Scientist: The target is a transcriptional regulator from Clostridium, possibly just one domain of it: MIKKILAMLNDGMDFSDKAIARELGLNEEVVRDYKFKLEAGGYIKKEDSDCNISCGEGKKCSCCSASLMPTIVKWSLTEKGKNAINL

The starting minibinder is: SSPEVRRLMEELRRVLPLPYDILMESIMEKRERYGPSVSMYRVMLEVVSKWEKNLIKEGPETPFNRRLISILRRMRRALERILN

A model of the two together, with the target as the first chain:
């Protein structure tokens, strides 16, 4: 189960809670718990939410103010995660 | 089954549940690939040894990683005694 979640991310599949839950036949709450533990263990990380850099275009940083909770959360696999897949 | 290996697996499960799950999944995956003719202890040794080497290469940056390396190293040594 854990390695399948990591493989989905490694393959560039949709990594939303709903997508993982559907793909693996899990409850979304269980998926959120797995993702929390994987992040805490250093196997996955959120892509930097440097909305400030992305918002340098001249929107007066209003999107940066709203960026406290951007709607798009991207995840990436760490070296630790890549190594776990290949065990 | 070896009591020492069993105790170490139980320690890992208790202390580091996520690494325990990763270890068990990796062992079962590799056992399925190799089939029943290969000793479970040989499969475990391969996984544990590879993981220990990976973590040493990355460096024990955290107490979490240091603890994991310690358990894996003890497992490797116990498995080597069984197989040698």
């Amino acid at each position: 189960m854990i390695k399948k979640i990591l493989a989905m991310l490694n393959d560039g599949m949709d990594f939303s809670d709903k997508a993982i839950a559907r793909e693996l036949g899990l409850n979304e709450e269980v998926v959120r718990d797995y993702k929390f533990k994987l992040e805490a263990g250093g196997y996955i990380k959120k892509e930097d939410s440097d909305c400030n850099i992305s918002c340098g275009e001249g929107k007066k940083c209003s999107c940066c103010s709203a960026s406290l909770m951007p709607t798009i959360v991207k995840w990436s696999l760490t070296e630790k995660g890549k190594n776990a897949i290949n065990l | 089954s070896s009591p020492e290996v069993r105790r170490l697996m139980e320690e890992l499960r208790r202390v580091l549940p996520l690494p325990y799950d990763i270890l068990m999944e990796s062992i079962m995956e590799k056992r399925e690939r190799y089939g029943p003719s290969v000793s479970m202890y040989r499969v475990m040794l391969e996984v544990v040894s590879k993981w220990e080497k990976n973590l040493i290469k990355e460096g024990p940056e955290t107490p979490f990683n240091r603890r994991l390396i310690s358990i894996l190293r003890r497992m490797r040594r116990a498995l080597e005694r069984i197989l040698n």

Colleague: All the structures and outcomes here are computed predictions about the interface, not measurements.

Scientist: What does E58→L do to the binder?

Colleague: Predicted binding is greatly reduced. E58, in the binder's third helix, hydrogen-bonds to target N83. Leucine cannot make that bond, which may matter, but the mutant has no reliable placement on the target to show why. The starting design remains the incumbent.

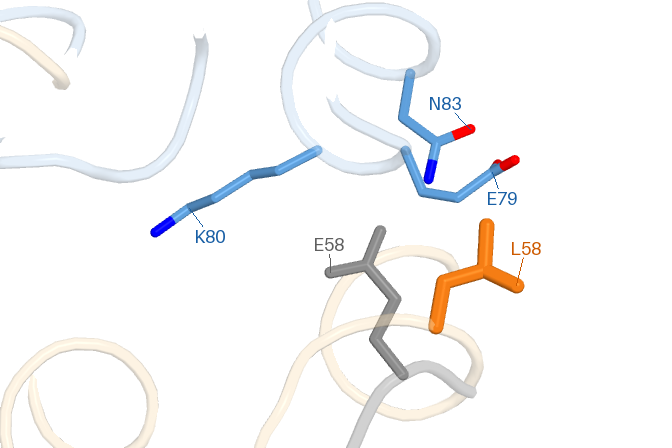
E58→L overlaid on the earlier design's pose near target E79, K80 and N83, with the old side chain gray, the new one orange and target residues blue. Throughout, dashed lines are the polar contacts of just the one model drawn; some don't hold up in repeat predictions, and the text doesn't count them.

Scientist: And K50→H?

Colleague: It is predicted to be harmful, so it is dropped. K50, also in the third helix, hydrogen-bonds to the backbone of target N86 and rests against target L87. Histidine keeps the L87 contact but loses the bond, probably because it lacks lysine's reach.

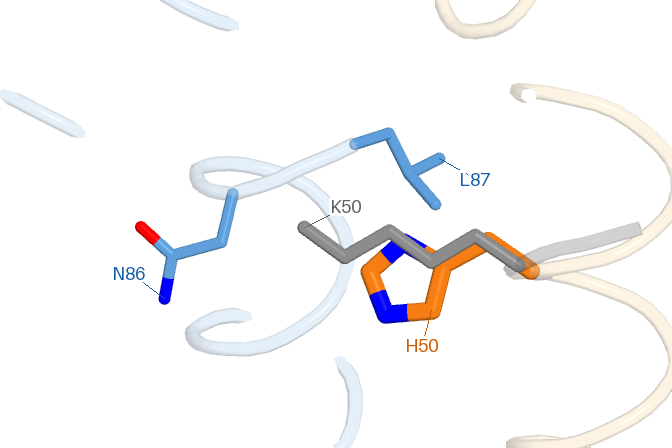
K50→H with target N86 and L87.

Scientist: How does W51→F fare?

Colleague: Predicted binding is improved, making this mutant the incumbent. Both rings lie against target L87, and binder E58 now also touches target K80. Perhaps the smaller ring lets the third helix settle more closely.

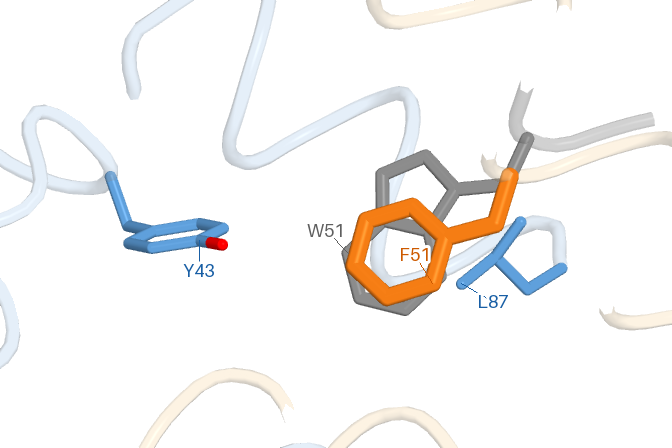
W51→F with target Y43 and L87.

Scientist: What about T62→D?

Colleague: Predicted binding is essentially unchanged. This position lies in a binder loop, where neither threonine nor aspartate makes lasting contact with the target, so the added charge seems to find no partner. The incumbent stands.

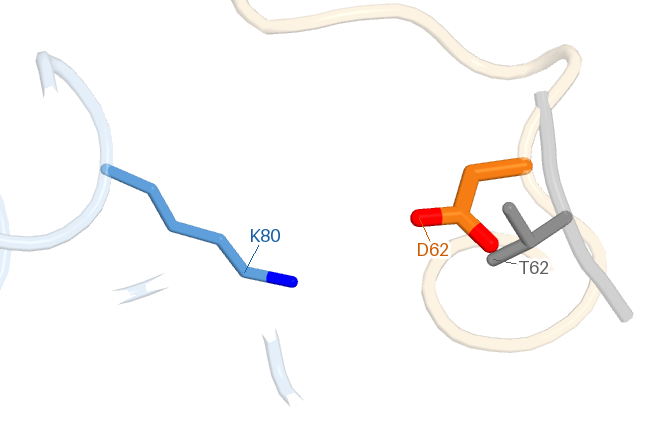
T62→D with target K80.

Scientist: What happens with L18→V?

Colleague: The replacement is predicted to be harmless, but it brings no gain and is not kept. L18, in the binder's second helix, nestles against target I2, K37, L38 and Y43. The shorter valine loses L38 while holding the rest, which apparently covers enough of this largely hydrophobic patch.

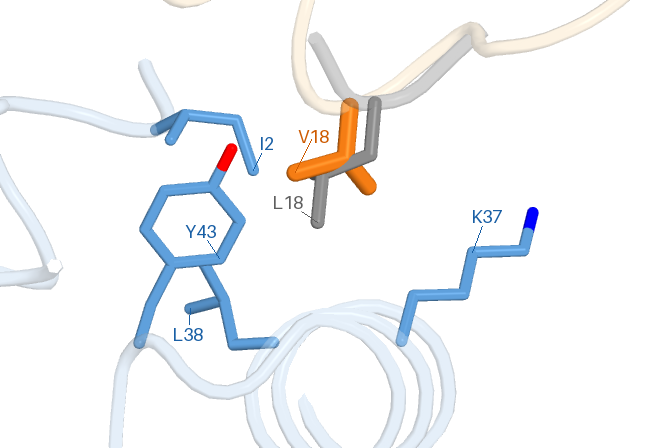
L18→V with target I2, K37, L38 and Y43.

Scientist: And K50→Y?

Colleague: That mutant is predicted to bind far more weakly, and its position on the target becomes uncertain. Like histidine, tyrosine puts a rigid ring in place of a flexible, charged chain. Both results suggest that lysine's bond to the target N86 backbone is hard to replace, so K50 stays.

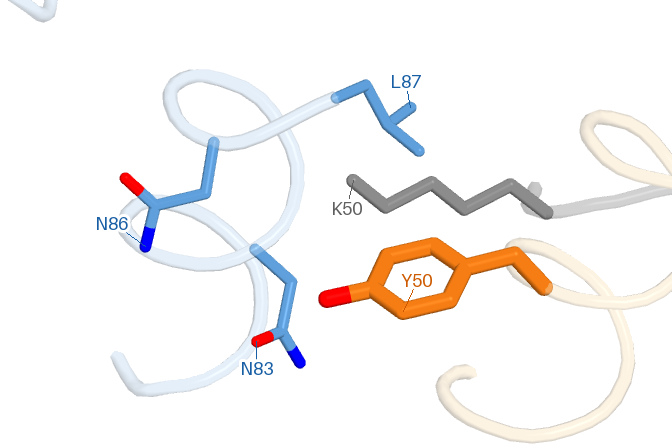
K50→Y with target N83, N86 and L87.

Scientist: What comes of E25→Y?

Colleague: Predicted binding is weaker, and the replacement is discarded. From the binder's second helix, E25 lies against target M1, I2 and K3 and hydrogen-bonds to their backbone. A carboxylate suits the exposed NH groups at the start of a helix like this one. Tyrosine loses those bonds and instead leans on target K3 and K4.

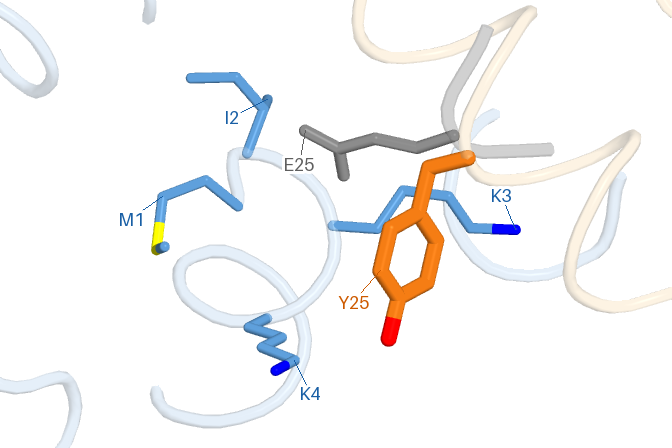
E25→Y with target M1, I2, K3 and K4.

Scientist: How about I22→S?

Colleague: It is predicted to be very harmful. In the incumbent, I22 extends from the second helix to target I2, Y43 and A84. No dependable bound arrangement emerges with serine, whose small polar side chain would presumably leave that hydrophobic surface poorly filled. Isoleucine stays.

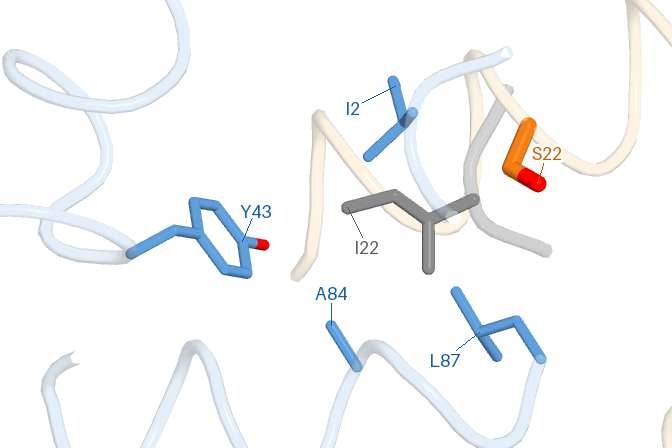
I22→S with target I2, Y43, A84 and L87.

Scientist: What does E25→M give?

Colleague: Predicted binding is reduced, so the incumbent holds. Methionine, like tyrosine, touches target K3 and K4 and gives up the backbone bonds to M1, I2 and K3. Since a flexible chain and a ring both fall short, the missing carboxylate is a likelier explanation than shape.

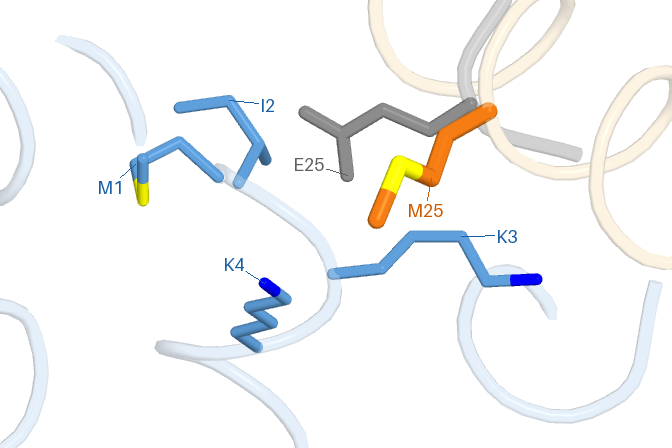
E25→M with target M1, I2, K3 and K4.

Scientist: And E58→L, now that the binder carries F51?

Colleague: This time the mutant is predicted to bind more tightly, and it becomes the incumbent. Leucine gives up the hydrogen bond to target N83 but keeps contact with target K80, plausibly along the lysine's hydrocarbon stem.

Scientist: Why the reversal?

Colleague: The only difference in sequence is W51→F, which brings position 58 into contact with target K80. That may give leucine a surface to rest on, though the explanation is an inference. A replacement's predicted effect can depend on the rest of the binder.

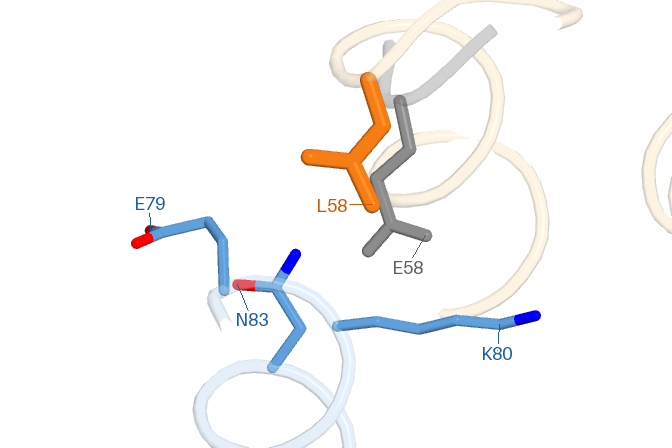
E58→L with target E79, K80 and N83.

Scientist: What is the effect of F64→Q?

Colleague: It is predicted to be helpful, and the incumbent now carries W51→F + E58→L + F64→Q. F64, in the binder's fourth helix, only grazes target G41 and K80, and glutamine makes no consistent contact. The contacts do not explain the gain.

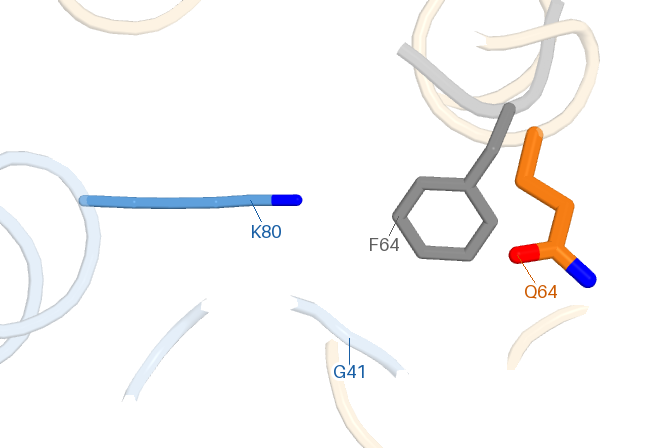
F64→Q with target G41 and K80.

Scientist: How does S26→L turn out?

Colleague: Predicted binding is much weaker, so serine is retained. S26, in the second helix, hydrogen-bonds to target K3 and touches target L87. Leucine has no hydroxyl and may be too bulky here, though the mutant's placement is too uncertain to tell.

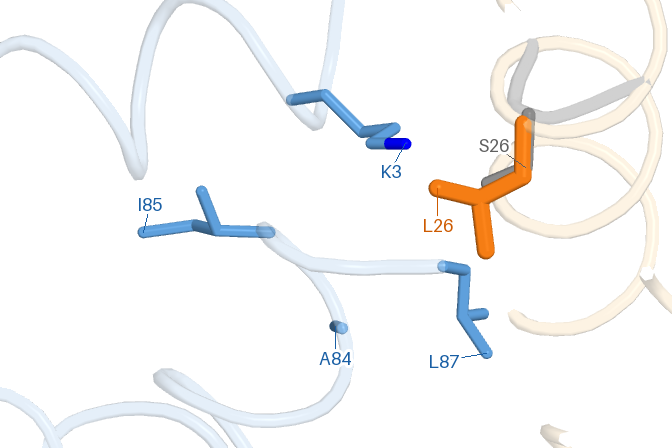
S26→L overlaid on the earlier design's pose near target K3, A84, I85 and L87.

Scientist: And L18→N?

Colleague: Predicted binding is sharply reduced, and this mutant is set aside without a trustworthy bound structure. Asparagine is close to leucine in size but would bring a polar amide against target I2, L38 and Y43. Since valine is tolerated, hydrophobic character appears to matter more than exact size.

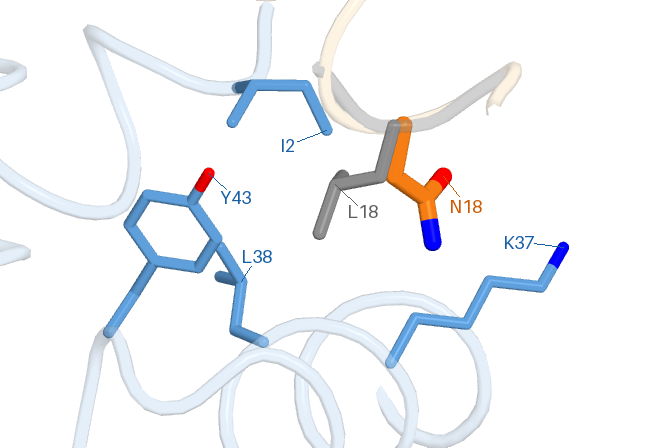
L18→N overlaid on the earlier design's pose near target I2, K37, L38 and Y43.

Scientist: What about S26→I?

Colleague: The mutant is predicted to bind much more weakly, leaving the incumbent in place. Isoleucine touches target K3 and L87 but cannot hydrogen-bond to K3. Binder K30 gains a bond to the target L87 backbone, which does not make up the loss. Together with leucine, this suggests a need for something small, polar or both.

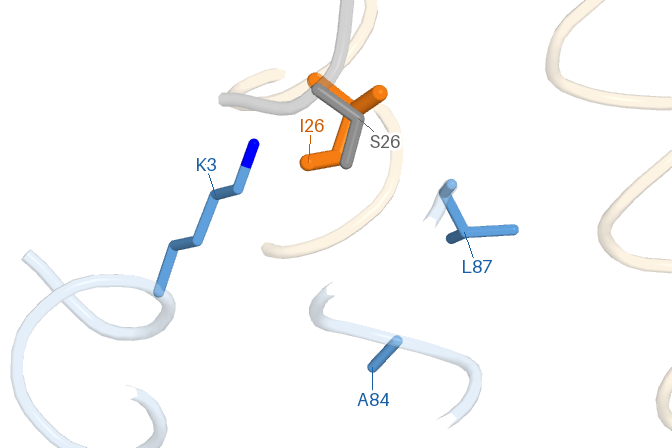
S26→I with target K3, A84 and L87.

Scientist: What does N65→D do?

Colleague: Predicted binding stays about the same, so it is not carried forward. N65, in the fourth helix, hydrogen-bonds to target K80, and aspartate turns that into a salt bridge. The extra attraction may be offset by the cost of pulling water away from the charged groups.

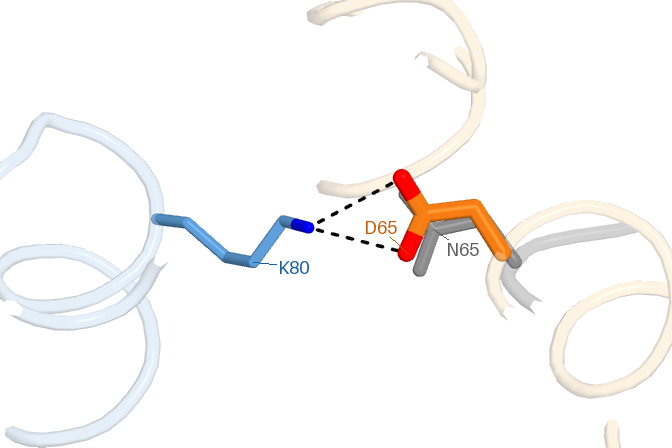
N65→D with target K80.

Scientist: And N54→F?

Colleague: It is predicted to be harmful and is not kept. N54, in the third helix, sits against target N83. Phenylalanine keeps that contact and also reaches target K80, so the contacts alone do not account for the loss. A large nonpolar ring may fit awkwardly among these polar neighbors.

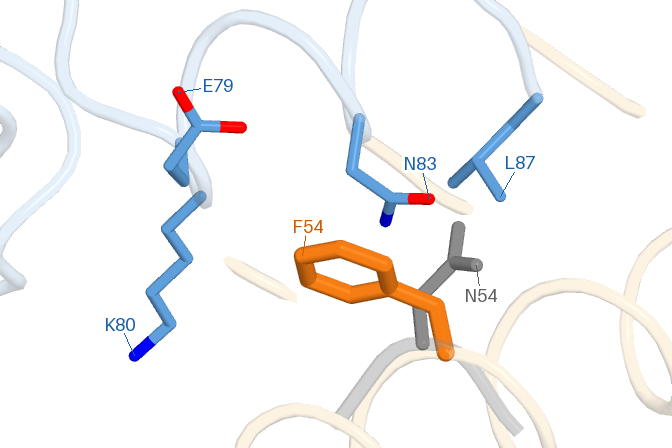
N54→F with target E79, K80, N83 and L87.

Scientist: Which design is best overall?

Colleague: The one with W51→F + E58→L + F64→Q. Its predicted binding is much stronger than the starting design's, and its interface is modelled with confidence, with binder L58 against target E79 and K80. Its sequence is: SSPEVRRLMEELRRVLPLPYDILMESIMEKRERYGPSVSMYRVMLEVVSKFEKNLIKLGPETPQNRRLISILRRMRRALERILN

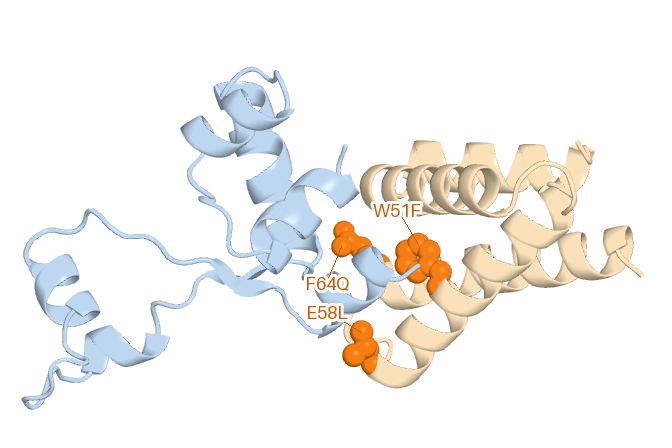
The whole final complex, with the target pale blue, the binder pale orange and the side chains that differ from the start as orange spheres.

Scientist: So what does this target want from a binder?

Colleague: The predictions favor hydrophobic side chains against the patch around target I2 and Y43: leucine or valine at binder position 18, and isoleucine at 22. Beside them, they favor binder E25 for the backbone of target M1, I2 and K3, and the small S26 for a hydrogen bond to K3. Binder E29 also forms a salt bridge with that lysine, though no mutant tests it.

At the other end of the target sequence, they favor binder K50 for the N86 backbone, F51 against L87, and L58 against K80, provided F51 is present. Asparagine does better than phenylalanine at binder position 54, and either asparagine or aspartate serves at 65. Glutamine is preferred to phenylalanine at 64, for reasons the contacts leave open.

They disfavor polar replacements at binder positions 18 and 22, losing the carboxylate at 25, bulky hydrophobic side chains at 26, and rings at 50 or 54. Extra contacts do not by themselves strengthen predicted binding, particularly when they cost a well-placed hydrogen bond.